Engineer: The surface this antibody Fv covers takes in a helical face, neighboring strands and a loop of an antibiotic biosynthesis monooxygenase from Pseudomonadota.

The target sequence is: MLYMVFSGTIKDGKTEEFYRDIAAVSQKLTLQHDKAVVYQWHRDEENENRFFLNEQWESVEDLHAHFETLYKAFGPAKPTERLPSKILDYLDEARVNFYQTVG

The starting Fv is: VH: EVQLVQSGAEVKKPGASVKVSCKASGYNFLALDIHWVRQAPGQGLEWIGGIIILYGPTKYRQKFQGRVTMTADTSTSTVYMELSSLRSEDTAVYYCAREQQDENFLFTRSGLGVWGQGTLVTVSS VL: DVQVTQSPSSLSASVGDRVTITCRSSQSLYYDKGRNFLSWYLHKPGKAPQLLIYEAHKRASGVPDRFSGSGSGTDFTLTISSLQPEDFATYYCMQNYDETGTFGQGTKVEIK

Folding the sequences together gives this model.
Amino acid sequence: MLYMVFSGTIKDGKTEEFYRDIAAVSQKLTLQHDKAVVYQWHRDEENENRFFLNEQWESVEDLHAHFETLYKAFGPAKPTERLPSKILDYLDEARVNFYQTVG
Amino acid sequence: EVQLVQSGAEVKKPGASVKVSCKASGYNFLALDIHWVRQAPGQGLEWIGGIIILYGPTKYRQKFQGRVTMTADTSTSTVYMELSSLRSEDTAVYYCAREQQDENFLFTRSGLGVWGQGTLVTVSS
Amino acid sequence: DVQVTQSPSSLSASVGDRVTITCRSSQSLYYDKGRNFLSWYLHKPGKAPQLLIYEAHKRASGVPDRFSGSGSGTDFTLTISSLQPEDFATYYCMQNYDETGTFGQGTKVEIK
């Protein structure tokens, strides 16, 4: 079981575009085409420019397939990046963290 | 702490193959790429190739194309490098190395920050 | 493949000296936002290489302040501001711009 969070800060003036054109689109496509155990975007209540995407995947193979879904939907990444530039170009900063369950 | 622990020294004959393991611990194995670098006696460092653990494609230096295979076993957090059709000039210390961590998973090519202890492979007739 | 060439191939120096090593790439390693995909390593016999500098100028964790990197595009420099006894080693630059890696031939820093 993979537990991961994608988080970042959306560029000023781009929040509604990002949630409409990236978050909502990726959510729909991921639930239609991929085997996600959990896949849910969240907005920060105090800072609307901040988001996180909570993800759970049973296997690395399922996560690989999910990256292919994203590349088909949003185009290629830059050579030094792992997500489509269409997604990352909305963001001032972004990261992915991996977690282990506690208890 | 963060560690890369390699398999032990090997002695091989020309024409044989060798498979070196590199077990990672102390960080999320999926987050950062693993590279292989060798040093032959009296020579400089030579990059062999790299594997993108999470996304899967490998990249090899052209001179090793067709002779090298890099694989990962995510269940054991282990990367393998197999070099076939060994020649005497393949005698070297082989290192695995991990990307520098101050870039998050979203970025690559930040330099090789953590190194294994090295594995001596001797090819002799 | 992108090639990188170091200069000099070797040098002799005393403790306390300022040492400069250059690395020239066959093509630009500049990507964006000041990022250049060039790194510097220290290597002593019997030990694994040690990362000193990444992205041309960023010092790796635990690396002393006497080590600094500079340059952009095709020309890069590693500077040791005051050479210490533990700094006698071979130094390598490496590019990882074109999805392959290339080390320079190395610069041996020897005690005078």
């Amino acid at each position: 079981m993979l537990y991961m969070v994608f988080s970042g800060t959306i560029k000023d003036g781009k929040t509604e575009e990002f949630y409409r054109d990236i978050a909502a689109v990726s959510q729909k496509l991921t639930l239609q085409h991929d085997k996600a155990v959990v896949y849910q975007w969240h907005r920060d209540e105090e800072n609307e420019n901040r988001f996180f995407l909570n993800e759970q995947w049973e296997s690395v193979e399922d996560l690989h397939a999910h990256f292919e879904t994203l590349y088909k939907a949003f185009g290629p990444a830059k050579p030094t990046e792992r997500l489509p530039s269409k997604i990352l170009d909305y963001l001032d900063e972004a990261r992915v963290n991996f977690y282990q369950t506690v208890g | 702490e963060v560690q890369l622990v390699q398999s032990g020294a090997e002695v091989k004959k020309p024409g044989a193959s060798v498979k070196v393991s590199c077990k990672a611990s102390g960080y999320n194995f999926l987050a950062l790429d693993i590279h292989w670098v060798r040093q032959a006696p009296g020579q400089g460092l030579e990059w062999i190739g790299g594997i993108i653990i999470l996304y899967g494609p490998t990249k090899y230096r052209q001179k090793f194309q067709g002779r090298v295979t890099m694989t990962a076993d995510t269940s054991t957090s282990t990367v393998y490098m197999e070099l076939s059709s060994l020649r005497s000039e393949d005698t070297a210390v082989y290192y695995c190395a991990r990307e520098q961590q101050d870039e998050n998973f979203l970025f690559t090519r930040s330099g090789l920050g953590v190194w294994g202890q090295g594995t001596l492979v001797t090819v002799s007739s | 493949d992108v090639q990188v060439t170091q200069s000099p191939s070797s040098l002799s120096a005393s403790v306390g000296d300022r040492v400069t090593i250059t690395c020239r790439s066959s093509q630009s390693l500049y990507y964006d936002k000041g990022r250049n995909f060039l790194s510097w390593y220290l290597h002593k016999p019997g030990k694994a290489p040690q990362l000193l500098i990444y992205e041309a100028h960023k010092r790796a964790s635990g690396v002393p302040d006497r080590f600094s990197g500079s340059g952009s595009g095709t020309d890069f420099t590693l500077t040791i501001s005051s050479l210490q006894p533990e700094d006698f080693a071979t130094y390598y630059c490496m590019q990882n711009y074109d999805e392959t890696g290339t080390f320079g031939q190395g610069t041996k820093v020897e005690i005078k």

Analyst: Numbering runs sequentially along each chain. All structures and outcomes here are computed, and none has been checked by experiment.

Engineer: What does heavy-chain Leu54 to Ile, in CDR-H2, do?

Analyst: It is predicted to stabilize the complex and becomes the current lead. Ile keeps contact with target Leu63 and Phe67 and adds Phe98, though a backbone hydrogen bond to target His64 goes. Its earlier branching may suit this hydrophobic patch. Elsewhere, heavy-chain Ile52 meets target Arg82, and heavy-chain Asn104 bonds to target Val96's backbone.

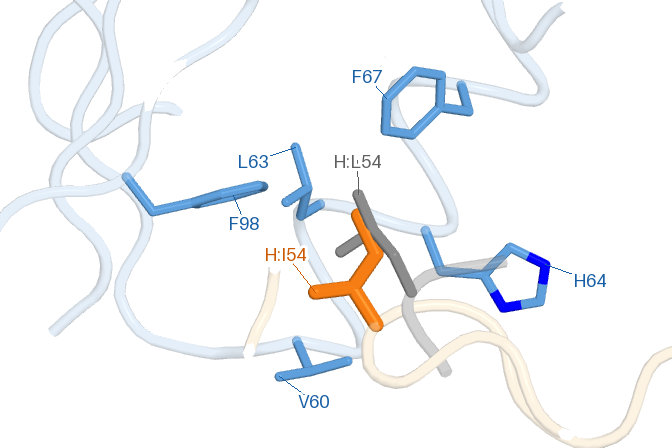
Heavy-chain Leu54 (gray) to Ile (orange) is shown with target Val60, Leu63, His64, Phe67 and Phe98 (blue). Only one of the repeated predictions is pictured each time, with dashes for its possible hydrogen bonds; the text goes by what most predictions agree on, which may be fewer bonds.

Engineer: How about heavy-chain Leu30 to Glu, Tyr55 to Thr and Leu106 to Phe, with light-chain Phe37 to Leu?

Analyst: Predicted affinity decreases sharply. Leu30 rested on target Phe98, Tyr55 on target His64 and Phe67, and Phe37 on target Thr80, while Leu106 nestled among target Phe6, Leu83 and Val96. The mutant cannot be placed reliably, so disrupted packing is only a guess.

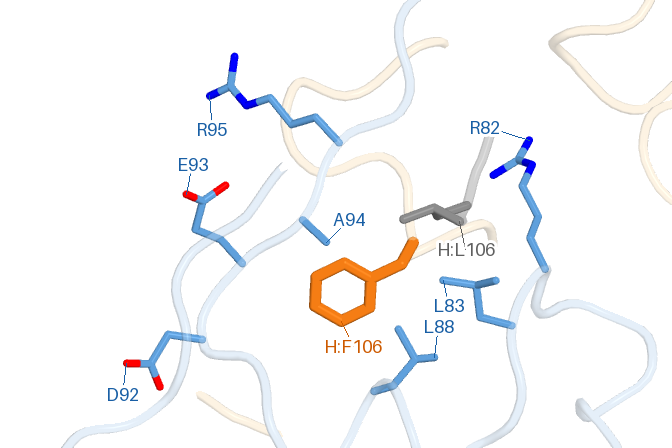
Heavy-chain Leu106 to Phe appears with target Arg82, Leu83, Leu88 and Asp92 through Arg95.

Engineer: And heavy-chain Leu30 to Asn and Tyr55 to His, plus light-chain Glu99 to Arg?

Analyst: Predicted affinity is about unchanged, so the current lead stays. Asn30 gives up target Phe98 and only grazes Val60, His55 shifts from target His64 and Phe67 to Tyr71, and Arg99 just reaches target Pro79. The contacts do not explain why the losses cost so little.

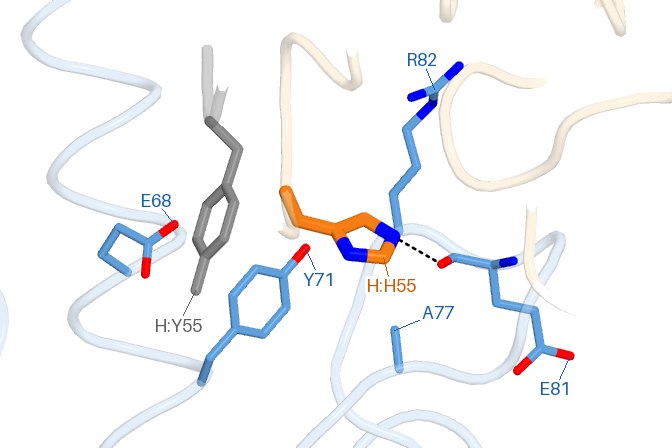
Heavy-chain Tyr55 to His is drawn with target Glu68, Tyr71 and Arg82, the old binder overlaid on the new pose.

Engineer: What about heavy-chain Ile52 to Tyr, with Asp102 to Glu, Glu103 to Tyr and Thr108 to Gln in CDR-H3?

Analyst: The modelled interaction gets much weaker. Tyr52 only brushes target Arg82, against which Ile packed. Gln108 keeps the bond between its backbone and target Thr80's, but loses threonine's additional hydrogen bond and packing. Position 103 retains its backbone bond to target Arg95, and 102 still has no steady partner. Looser contact with the target loop may contribute, but no substitution is isolated.

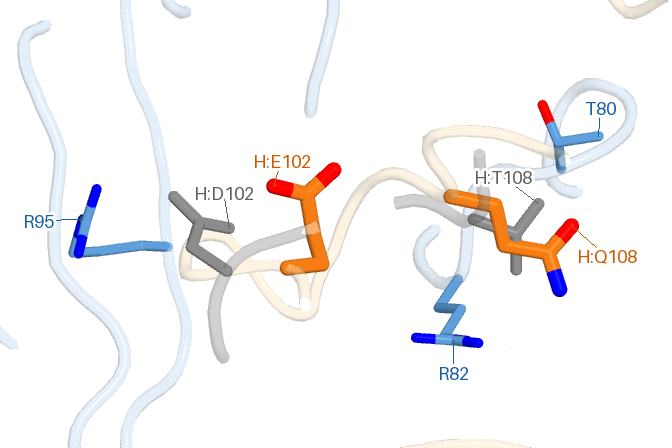
Heavy-chain Thr108 to Gln and Asp102 to Glu are shown with target Thr80, Arg82 and Arg95.

Engineer: What happens with heavy-chain Tyr55 to Leu and Leu106 to Gly?

Analyst: The pair is predicted to destabilize the complex greatly. It removes a ring from target His64 and Phe67 and a whole side chain from the patch around target Phe6. Lost packing is plausible, but there is no dependable pose to confirm it.

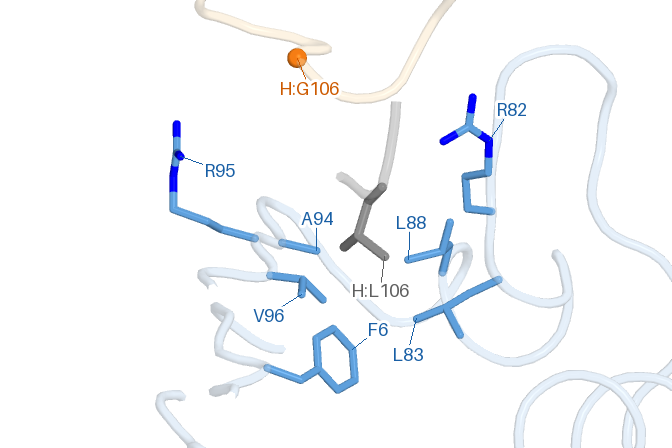
Heavy-chain Leu106 to Gly is overlaid on the earlier design's pose, with target Phe6, Arg82, Leu83 and Val96.

Engineer: And heavy-chain Thr108 to Gly alone?

Analyst: Predicted affinity decreases. Backbone pairing with target Thr80 survives, but threonine's extra hydrogen bond and packing vanish, as does heavy-chain Asn104's bond to target Val96. A side chain at 108 seems useful for holding the target loop.

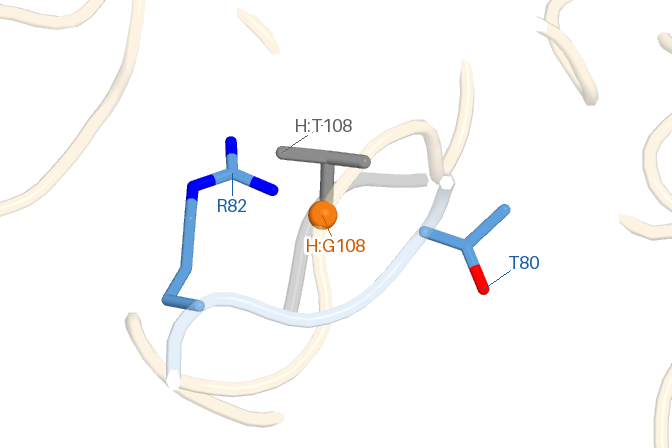
Heavy-chain Thr108 to Gly appears beside target Thr80 and Arg82.

Engineer: How does the mutant with heavy-chain Ala31 to Lys, Glu103 to Asp, Leu106 to Gly and Arg109 to Asn fare?

Analyst: The modelled interaction gets stronger, making this the current lead. In CDR-H1, Ala31 hardly reached target Phe98, whereas the longer Lys hydrogen-bonds to target Val96's backbone. Asp103 replaces a backbone bond to target Arg95 with packing and a salt bridge. Position 109 makes no lasting contact either way.

Gly106 loses leucine's packing but keeps its backbone pairing with target Arg82, and heavy-chain Phe105 now reaches target Leu83. Glycine may give that neighboring ring room, although the gain belongs to the four substitutions together.

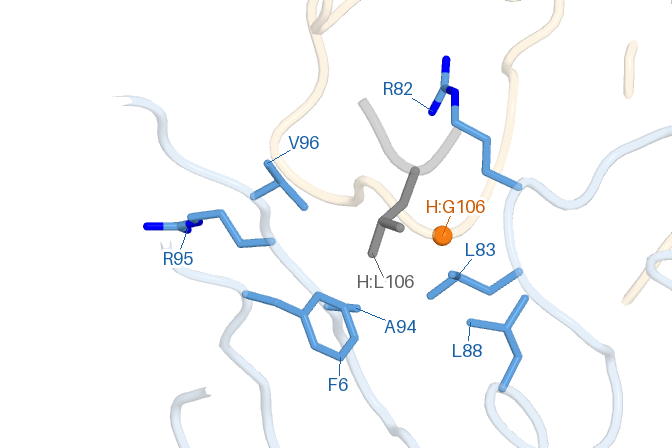
Heavy-chain Leu106 to Gly is shown among target Phe6, Arg82, Leu83, Leu88 and Ala94 through Val96.

Engineer: What about heavy-chain Tyr55 to Leu, Pro57 to Lys and Thr108 to Phe?

Analyst: Predicted affinity increases, and all three carry forward. Leu55 keeps target Phe67 and touches Arg82, but gives up target Glu68 and Tyr71. Lys57 takes over both, where proline had no steady contact, salt-bridging to the acid and lying against the ring. Phe108 loses threonine's extra hydrogen bond but preserves the backbone pairing and spreads across target Thr80, Glu81 and Arg82. Heavy-chain Asp103 loses its hold on target Arg95.

The current lead now contains both Leu55 and Gly106, the pair that fared badly earlier, so their effect apparently depends on the surrounding substitutions.

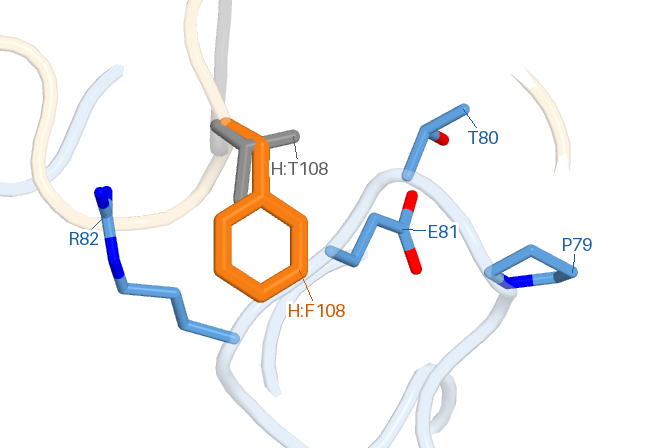
Heavy-chain Thr108 to Phe is drawn with target Pro79 through Arg82.

Engineer: And heavy-chain Asn28 to Val and Asn104 to Trp, with light-chain Lys33 to Arg and Asp98 to Ile?

Analyst: The modelled interaction holds about steady, and none is kept. Asn104 only skimmed the surface, whereas Trp covers target Leu88 and Leu91 through Ala94. Val28 retains target Phe98. However, Arg33 sits near the likewise positive target Lys11, and Ile98 loses a faint contact with target Pro79. Gains and losses may cancel.

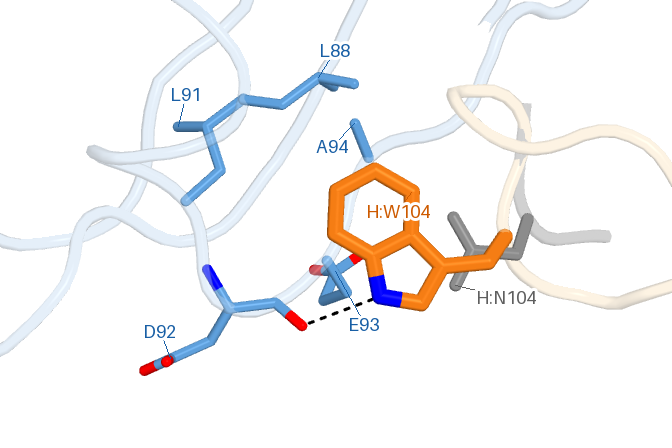
Heavy-chain Asn104 to Trp appears with target Leu88 and Leu91 through Ala94.

Engineer: What of heavy-chain Asn28 to Thr with light-chain Asp98 to Ser?

Analyst: This mutant is predicted to stabilize the complex and becomes the current lead. Thr28 still rests on target Phe98 and Ser98 still grazes target Pro79, so direct contacts explain little. Heavy-chain Leu30, Asp103 and Phe108 gain packing against target Val60, Arg95 and Pro79, respectively, suggesting that the interface settles more closely.

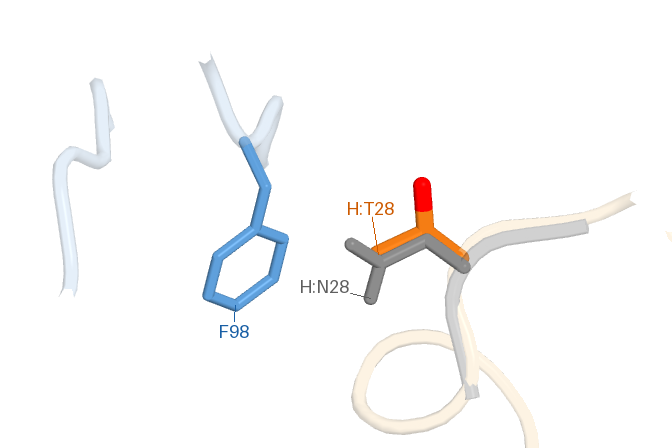
Heavy-chain Asn28 to Thr is shown beside target Phe98.

Engineer: How about heavy-chain Thr28 to Ser and Asp103 to Glu, with light-chain Phe37 to Tyr?

Analyst: Predicted affinity hardly moves, leaving the current lead in place. These conservative substitutions keep their respective target partners, Phe98, Arg95 and Thr80, which probably explains the tolerance.

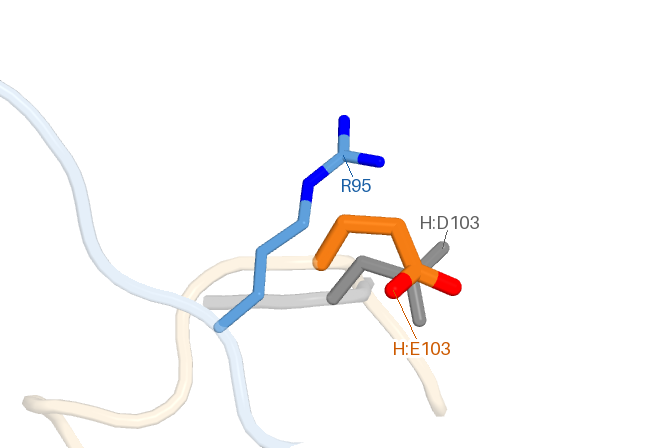
Heavy-chain Asp103 to Glu is drawn with target Arg95.

Engineer: And heavy-chain Phe105 to Trp?

Analyst: The complex is predicted to be about as stable, so Phe stays. Either ring contacts target Phe6, Arg82, Leu83, Arg95 and Val96, with the same backbone bonds to target Arg82 and Ala94. The pocket seems to accept a larger aromatic without rewarding it.

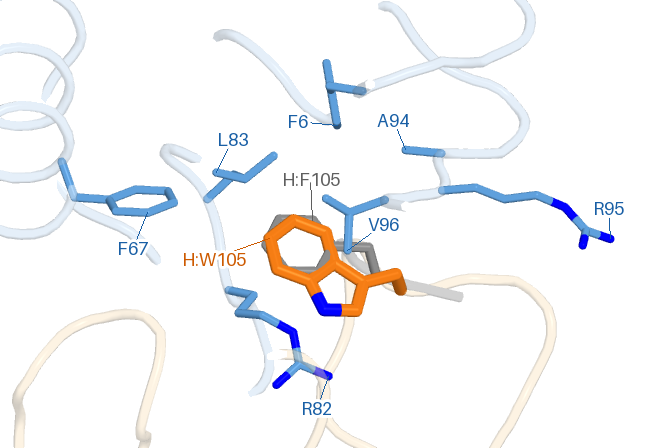
Heavy-chain Phe105 to Trp appears among target Phe6, Phe67, Arg82, Leu83 and Ala94 through Val96.

Engineer: What follows from heavy-chain Ile54 to Phe and Leu55 to Trp, plus light-chain Tyr31 to Glu and Phe37 to Asn?

Analyst: The modelled interaction gets weaker. Phe54 adds target Met4 and Val96, and Trp55 adds packing and a hydrogen bond at target Arg82. In CDR-L1, however, Glu31 loses tyrosine's bond and packing with target Glu81, and Asn37 scarcely reaches target Thr80. Losing those light-chain rings may outweigh the additions, though the bulkier heavy-chain residues could also carry a cost.

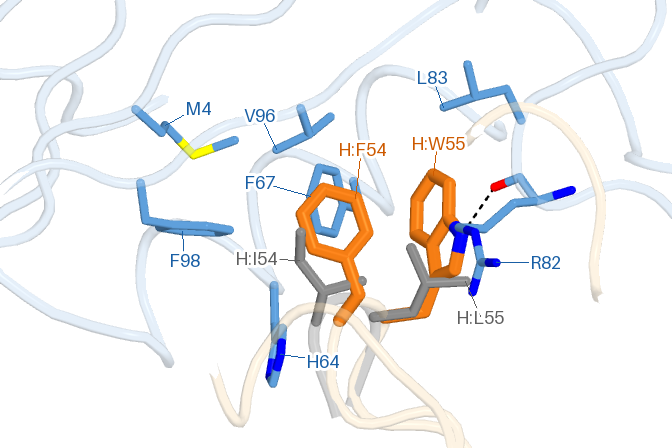
Heavy-chain Ile54 to Phe and Leu55 to Trp are shown with target Met4, Phe67, Arg82, Val96 and Phe98.

Engineer: What does heavy-chain Leu55 to Pro do?

Analyst: Predicted affinity decreases steeply. Proline still touches target Phe67 and adds Tyr71, but heavy-chain Ile54 and Gly56 both lose backbone bonds to target His64, and Ile54 leaves target Phe98. Proline's constrained backbone, which lacks an amide hydrogen, probably distorts this turn.

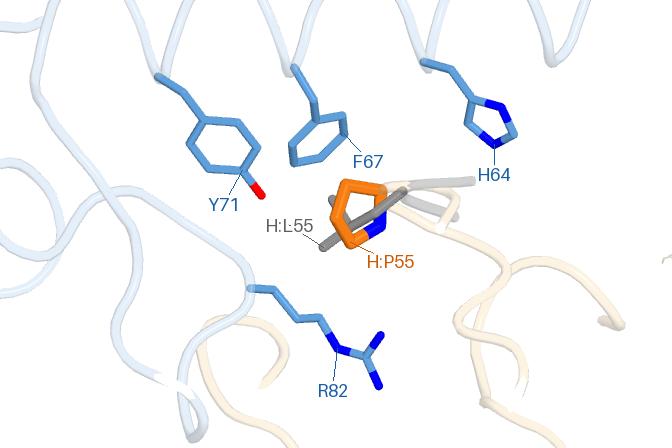
Heavy-chain Leu55 to Pro is drawn with target His64, Phe67, Tyr71 and Arg82.

Engineer: And heavy-chain Phe107 to Tyr, with light-chain Gly34 to Asp and Glu99 to Asp?

Analyst: Modelled binding is essentially the same, and the current lead stands. Tyr107 preserves contact with target Glu81, Arg82 and Leu88, Asp99 stays against target Pro79, and position 34 remains without a steady partner. The added hydroxyl and charge appear to find nothing new.

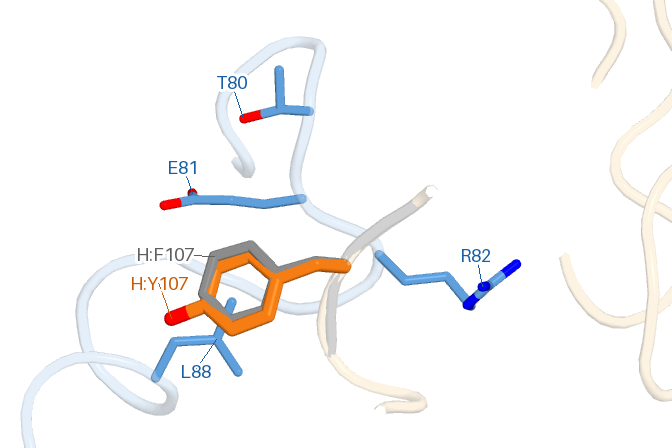
Heavy-chain Phe107 to Tyr appears with target Thr80, Glu81, Arg82 and Leu88.

Engineer: Which design is best overall?

Analyst: The current lead, whose modelled interaction is far stronger than the starting one, with a confidently predicted interface. It carries heavy-chain Thr28, Lys31, Ile54, Leu55, Lys57, Asp103, Gly106, Phe108 and Asn109, plus light-chain Ser98.

Its sequence is: VH: EVQLVQSGAEVKKPGASVKVSCKASGYTFLKLDIHWVRQAPGQGLEWIGGIIIILGKTKYRQKFQGRVTMTADTSTSTVYMELSSLRSEDTAVYYCAREQQDDNFGFFNSGLGVWGQGTLVTVSS VL: DVQVTQSPSSLSASVGDRVTITCRSSQSLYYDKGRNFLSWYLHKPGKAPQLLIYEAHKRASGVPDRFSGSGSGTDFTLTISSLQPEDFATYYCMQNYSETGTFGQGTKVEIK

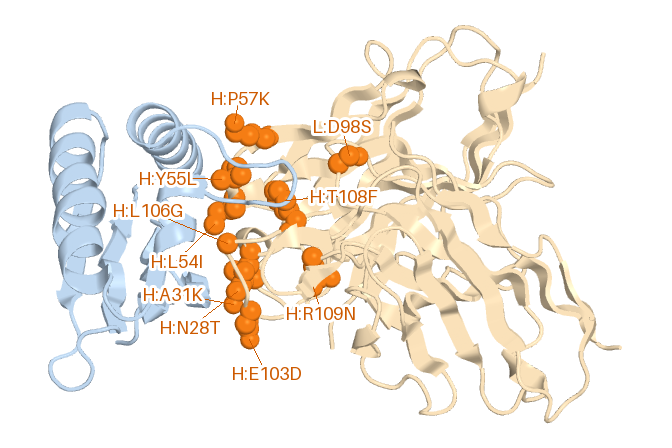
The whole final complex shows the target in pale blue, the binder in pale orange and the substituted side chains as orange spheres.

Engineer: So what does this target want from a binder?

Analyst: The predictions favor a CDR-H3 that pairs its backbone with target Thr80, Arg82 and Ala94 and surrounds those bonds with rings. That means aromatics at heavy-chain 105, 107 and 108, with glycine workable at 106 in the appropriate context. Heavy-chain Asp33 and Glu99 supply salt bridges to target Arg82 in both the starting and final models, though neither was varied.

On the helical face, the predictions favor branched hydrophobic residues at heavy-chain 54 and 55 against target Phe67, a turn that bonds to target His64, and heavy-chain Lys57 opposite target Glu68. Along the strands, they favor a small side chain at heavy-chain 28 on target Phe98 and heavy-chain Lys31 reaching target Val96's backbone. Most of these preferences come from combined substitutions, so individual contributions remain uncertain.

They argue against proline at heavy-chain 55, glycine at heavy-chain 108 and, more tentatively, replacing the rings at light-chain 31 and 37 with smaller polar groups. Extra bulk and extra contacts do not reliably raise predicted affinity.